Changing a minibinder against a bacterial phosphoesterase

The target is a bacterial phosphoesterase, or possibly one domain of it, with this sequence: MILGVVSDTHNRVDHIKKIVNIFNSNGVDYVIHTGDITQAKSLEQFSLLKAKLLGVFGNNDLEEEGLEAVCIKHGFEFQLPPLVINLDKKKIAIFHEPEAIEGFMHKEDNLDLILHGHTHRYRLEEINEVKIFNPGECAGSLKGKNAVGIVNLEDMEIKRIFF

The starting design is an 83-residue minibinder: QRINPYDYLEMRQEAEDDMMEVLKELVRKGLIRDFTLEDAKRYADRLREKKRKKYGELSEDDAKFFYRLFVFLLRRVRRLAAQ

All structures and binding changes here come from a computational model judging predicted interfaces, and none is measured.

Trial 1. Q: Briefly, what do R68K and R76Q together do to binding? A: They are predicted to impair it. Both changes lie in the binder's helix 3. Lys68 does what Arg68 did, resting against the target's Leu62 and Glu63 and forming a salt bridge with the latter. Gln76 still reaches the target's Glu68, but a neutral hydrogen bond replaces the salt bridge. Elsewhere, binder Phe65 meets target Leu62, and binder Arg75 loses its hydrogen bond to the backbone of target Glu63. The lost charge pair is a plausible cause, though this trial alone cannot separate the changes. Neither is kept.

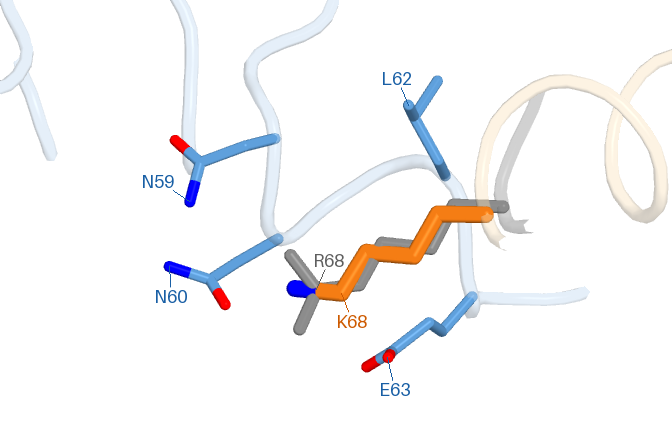
R68K is shown with the old side chain in gray, the new one in orange and the target's Asn59, Asn60, Leu62 and Glu63 in blue. Each close-up shows one of several predicted models, with close polar atoms joined by dashes; some don't hold up in repeat predictions, and the text doesn't count them.

Trial 2. Q: Before R68K goes on an order sheet by itself, does it hurt binding? A: No, it is predicted to be essentially neutral. Lysine, like arginine, offers a long hydrocarbon stem and a positive tip, and it preserves both the contact with target Leu62 and the salt bridge to target Glu63. Binder Phe65 again settles against Leu62. Since this change is harmless alone, R76Q becomes the likely culprit in trial 1. The parent sequence stays as it is.

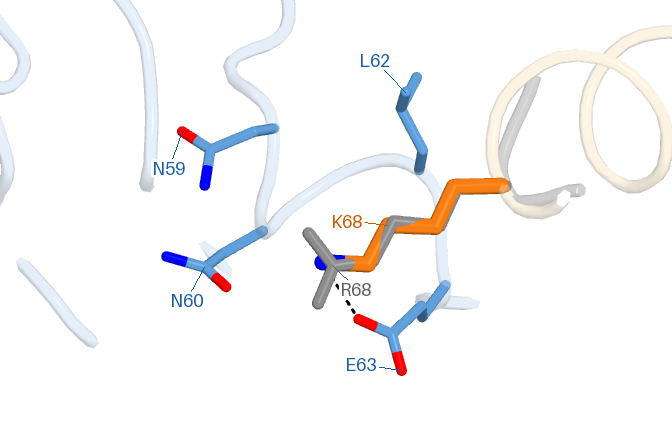
R68K is shown beside the target's Asn59, Asn60, Leu62 and Glu63.

Trial 3. Q: What would you expect if Y6V and Y8F were applied to the binder? A: Expect much weaker binding, according to the model. In the parent sequence these helix 1 tyrosines lie against the target, Tyr6 on the helical residues Glu102 and His106, and Tyr8 on Glu99 in a loop. Valine gives up a broad ring, and phenylalanine gives up a hydroxyl that may suit acidic surroundings. The variant cannot be placed on the target with confidence, so there are no new contacts to read and no way to divide the blame. Both tyrosines stay.

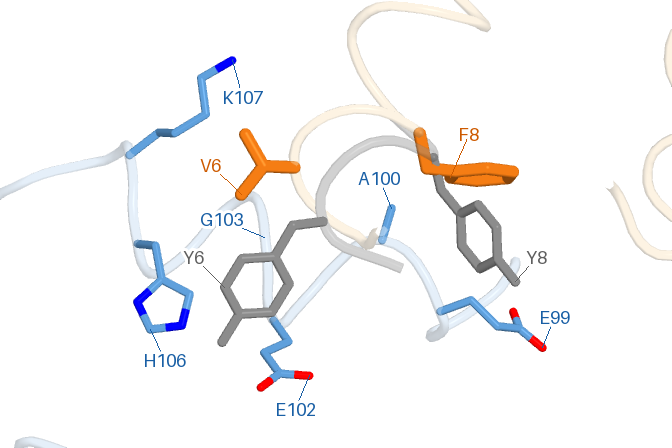
Y6V and Y8F are shown with the target's Glu99, Ala100, Glu102, Gly103, His106 and Lys107.

Trial 4. Q: Assess whether R75Q with R79Y damages binding. A: It does, and the predicted loss is large. In helix 3, Arg75 lies along target Glu65, pairs with its charge and hydrogen-bonds to the backbone of target Glu63. Gln75 only grazes the target's Glu64 and Glu65. Tyr79 finds the target's Ala69 and Ile72, but abandons the salt bridge that Arg79 made with target Glu68. Binder Phe72 also loses touch with that glutamate. New nonpolar contact apparently cannot repay the loss of positive charge on so acidic a surface, and the pair is dropped.

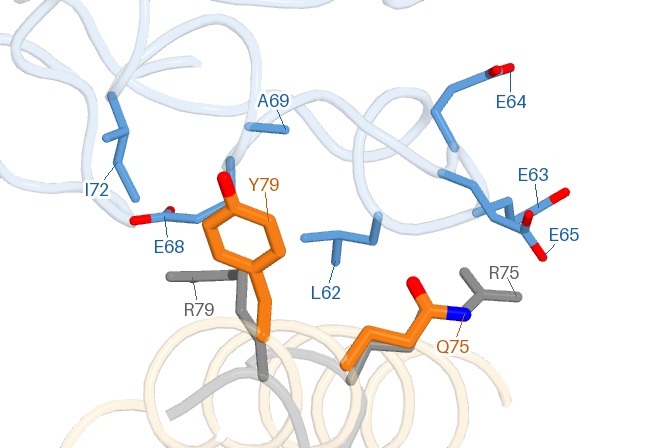
R75Q and R79Y are shown with the target's Leu62, Glu63, Glu64, Glu65, Glu68, Ala69 and Ile72.

Trial 5. Q: What's the verdict on E16D with L69V? A: Unfavourable, with far weaker predicted binding. Each change shortens a side chain near the target's Leu80. Glu16, in helix 1, brushes that leucine, whereas Asp16 makes no lasting contact. Leu69, in helix 3, sits against it, whereas Val69 only skims target Leu62. The salt bridge from binder Arg12 to target Glu97 also disappears. That indirect loss may matter, but we cannot assign it to either change. The parent sequence stands.

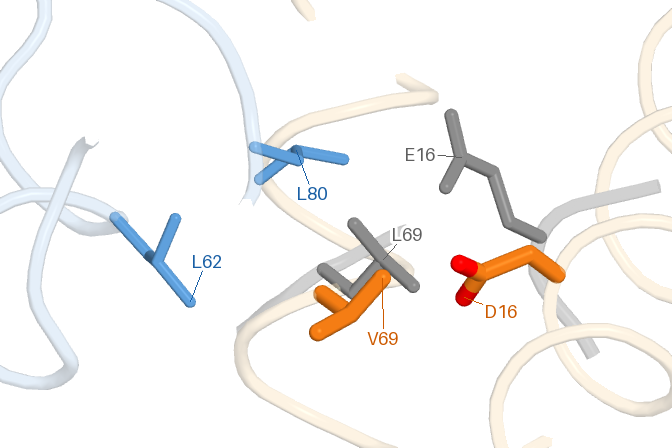
E16D and L69V are shown near the target's Leu62 and Leu80.

Trial 6. Q: In short, how do Y6K and L73I affect binding? A: They impair it, the model predicts. Lys6 occupies the same helix 1 position against the target's Glu102 and His106, but forms no salt bridge despite the neighbouring acid. Residue 73, in helix 3, has no steady hold on the target as either leucine or isoleucine. A flat ring may cover this surface better than a flexible chain, or the branched isoleucine may sit less well in its helix. The contacts do not settle it, and neither change is kept.

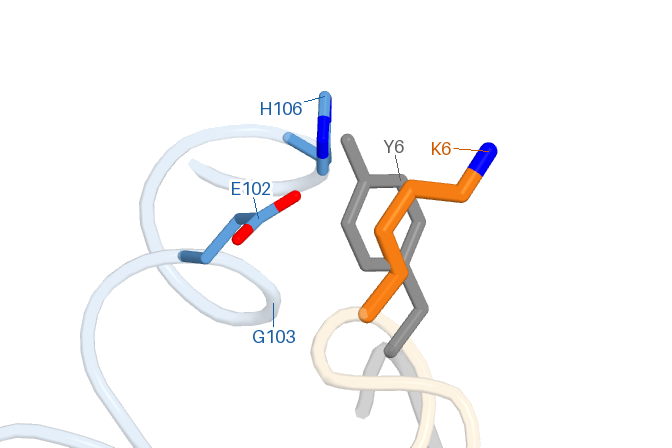
Y6K is shown with the target's Glu102, Gly103 and His106.

Trial 7. Q: Before we order R79Q, does it hurt binding? A: Yes, predicted binding suffers. Arg79, near the end of the binder's helix 3, forms a salt bridge with Glu68 on a target helix. Glutamine is shorter and uncharged, and it makes no consistent contact. A new salt bridge appears between binder Glu10 and target Lys107, but evidently does not compensate. This single change suggests that the charge pair at position 79 contributes in its own right, and Arg79 stays.

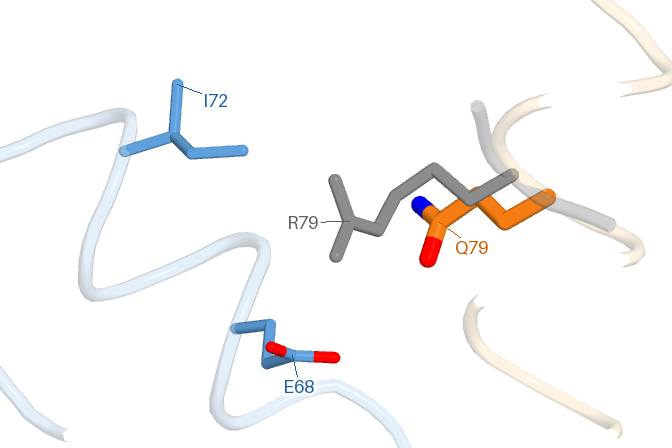
R79Q is shown with the target's Glu68 and Ile72.

Trial 8. Q: What would you expect from L9I? A: Expect weaker binding, going by the prediction. Leu9 projects from helix 1 into a nonpolar patch formed by the target's Pro82, Ala100 and Phe104. Ile9 keeps Ala100 and Phe104 but exchanges Pro82 for Phe95. The two side chains are equally large and similarly oily, so shape is the likely issue: isoleucine branches next to the backbone, which alters its reach and suits a helix less well. The change is set aside.

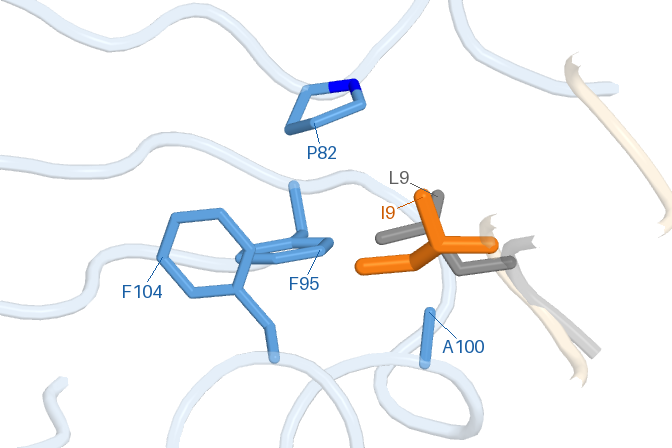
L9I is shown among the target's Pro82, Phe95, Ala100 and Phe104.

Trial 9. Q: Assess whether R12L damages binding. A: It does, severely, in the prediction. Arg12 reaches from helix 1 to form a salt bridge with Glu97 in a target loop. Leucine has neither the charge nor the length, and finds no stable partner. Helix 3 is affected too: Phe72 loses contact with target Glu68 and Arg75 loses its backbone hydrogen bond to target Glu63, although Phe65 gains contact with target Leu62. The bridge may therefore help position the whole binder. Arg12 is retained.

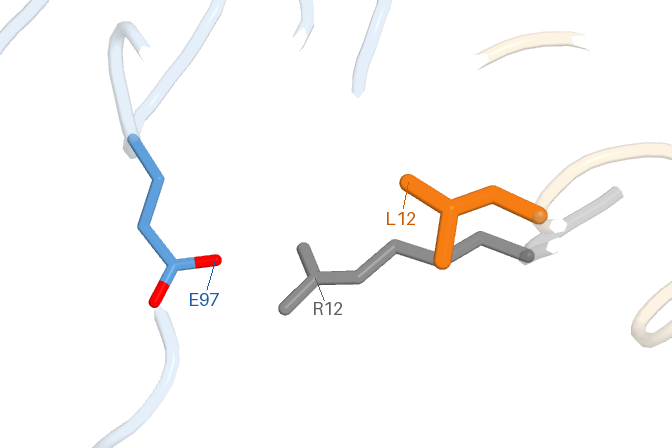
R12L is shown with the target's Glu97.

Trial 10. Q: What's the verdict on R76K? A: Unfavourable, with weaker predicted binding. Lys76 keeps the salt bridge from helix 3 to target Glu68 and also lies against that residue, so the contacts do not explain the decline. One possibility is that arginine's flat guanidinium group grips a carboxylate better than lysine's amine does. The same swap is tolerated at binder position 68, which shows that a conservative change must be judged site by site. Arg76 remains.

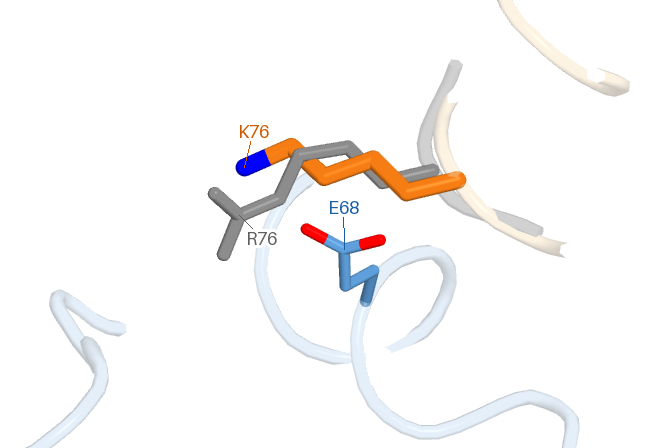
R76K is shown with the target's Glu68.

Trial 11. Q: Briefly, what does R75L do to binding? A: It is predicted to impair it greatly. Leu75 still leans from helix 3 onto the target's Glu65, much as the arginine stem did. It cannot, however, form the salt bridge to Glu65 or the hydrogen bond to the backbone of target Glu63. With the touch preserved and the polar bonds gone, we can infer that the charged tip is what this acidic loop rewards. Arg75 stays.

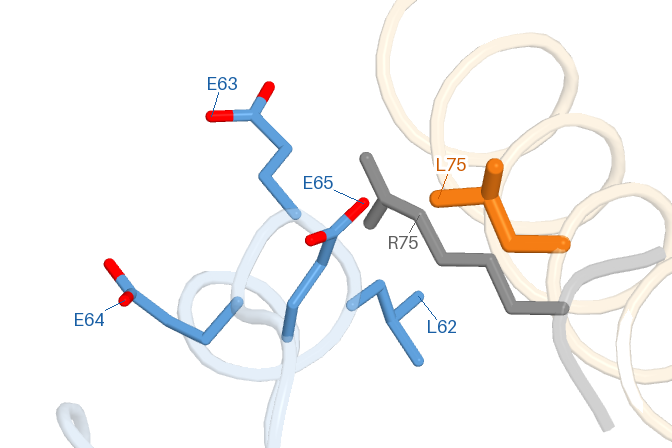
R75L is shown beside the target's Leu62, Glu63, Glu64 and Glu65.

Trial 12. Q: Before F72K goes on the order sheet, does it hurt binding? A: Yes, predicted binding suffers badly. Phe72, in helix 3, nestles among the target's Phe57, Leu62, Leu80 and Glu68. With lysine there, the model finds no reliable binding arrangement. Although glutamates are nearby, this spot is mostly hydrophobic, and lysine probably leaves it poorly filled while bringing in a charge that is costly to bury. The parent sequence keeps Phe72.

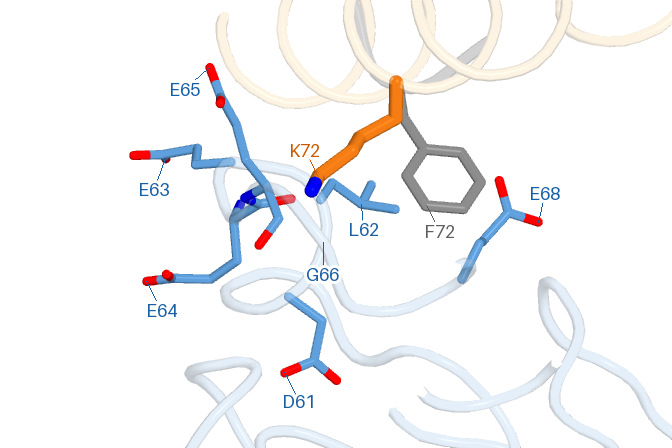
F72K is shown with the variant laid onto the parent sequence's pose, beside target residues including Leu62, Glu63, Glu65 and Glu68.

Trial 13. Q: What would you expect if L9Y and R68Q were applied together? A: Expect stronger binding, according to the model. In helix 1, Tyr9 keeps leucine's contacts with the target's Pro82, Ala100 and Phe104 and extends to Gly103, where the absence of a side chain plausibly leaves room for a ring. In helix 3, Gln68 still rests on the target's Leu62 and Glu63. It trades the salt bridge for hydrogen bonds to Glu63 and the backbone of target Asn59. Binder Phe65 also meets Leu62. Neither change is tried alone, so the credit belongs to the pair, and both enter the new parent sequence.

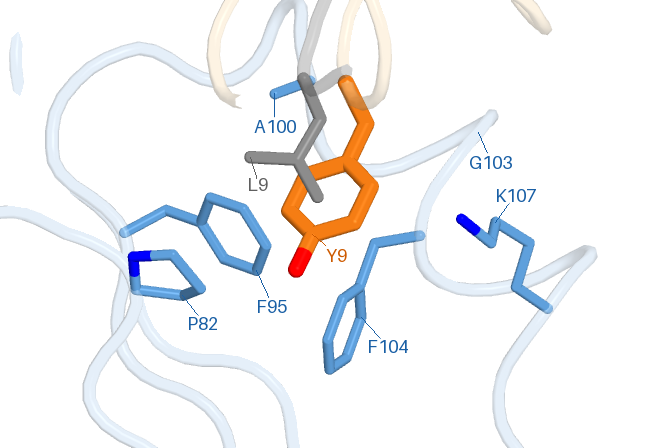
L9Y is shown with the target's Pro82, Phe95, Ala100, Gly103, Phe104 and Lys107.

Trial 14. Q: Assess whether L69V damages binding in this new parent sequence. A: It doesn't; predicted binding improves. Leu69 lies against target Leu80, while Val69 only brushes the target's Leu62 and Leu80. One turn along helix 3, binder Leu73 now takes up contact with Leu80. Binder Phe65 leaves target Leu62, and Gln68 loses its hydrogen bond to target Glu63. The smaller residue may let the helix settle differently, though the contacts give no clear explanation. The contrast with trial 5 could reflect either E16D or the different parent sequence. L69V is carried forward.

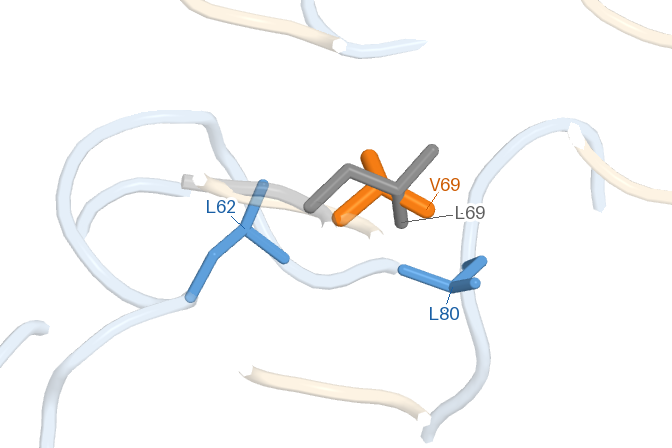
L69V is shown with the target's Leu62 and Leu80.

Trial 15. Q: What's the verdict on V69A with R76W? A: Unfavourable, with much weaker predicted binding. Ala69, like valine, makes only glancing contact with the target's Leu62 and Leu80. Trp76 spreads over the target's Phe57, Glu68 and Cys71, but the salt bridge to Glu68 is gone. Binder Glu16 gains contact with target Leu80, and binder Arg79 with target Ala69. Meanwhile binder Phe72 loses both Glu68 and Leu80, and Arg75 loses its bond to the backbone of target Glu63. The bulky ring may displace Phe72, though the smaller residue at 69 could also contribute. Neither change is kept.

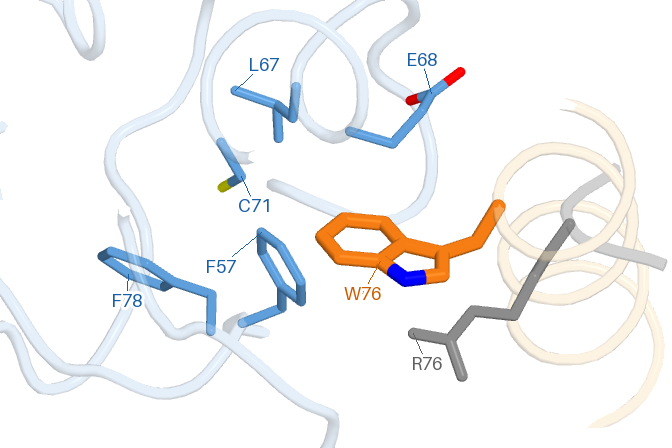
R76W is shown with the target's Phe57, Leu67, Glu68, Cys71 and Phe78.

The best design is the one from trial 14, carrying L9Y, R68Q and L69V. Its interface is modelled with confidence, and it is predicted to bind far better than the starting design. Its sequence is: QRINPYDYYEMRQEAEDDMMEVLKELVRKGLIRDFTLEDAKRYADRLREKKRKKYGELSEDDAKFFYQVFVFLLRRVRRLAAQ

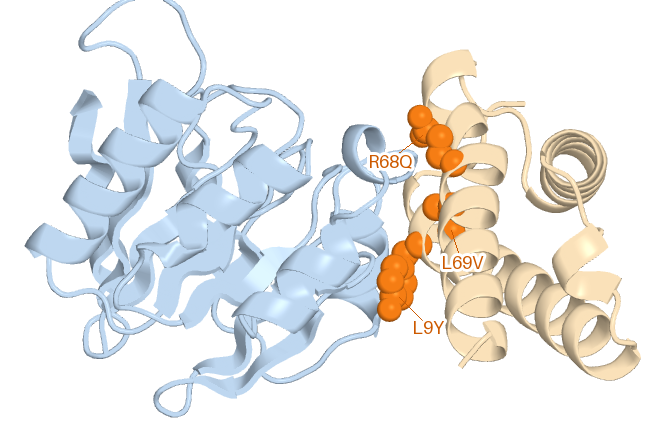
The final complex is shown with the target in pale blue, the binder in pale orange and the side chains that differ from the start as orange spheres.

What, then, does this target want from a binder? The predictions favor arginines facing its exposed glutamates: binder Arg12 to Glu97, Arg75 to Glu65 and the Glu63 backbone, and Arg76 and Arg79 to Glu68. Binder position 68 is more forgiving, accepting lysine or, alongside Tyr9, glutamine.

They also favor aromatic rings on the target's nonpolar patches, with binder Phe72 among Phe57, Leu62 and Leu80, and Tyr9, as tried with Gln68, over Pro82, Ala100, Gly103 and Phe104. Binder Tyr6 and Tyr8 are worth keeping against the target's stretch from Glu99 to His106. In that setting valine suits binder position 69, with Leu73 covering target Leu80. The final model also pairs binder Glu10 with target Lys107, and leaves binder Asp62 near the like-charged target Glu99, a possible weakness that no trial tests.

The predictions argue against neutralizing the arginines at 12, 75, 76 or 79, even in exchange for new nonpolar contact, and against burying a charge at 72. They also discourage isoleucine at 9 and lysine at 76, however conservative those changes look.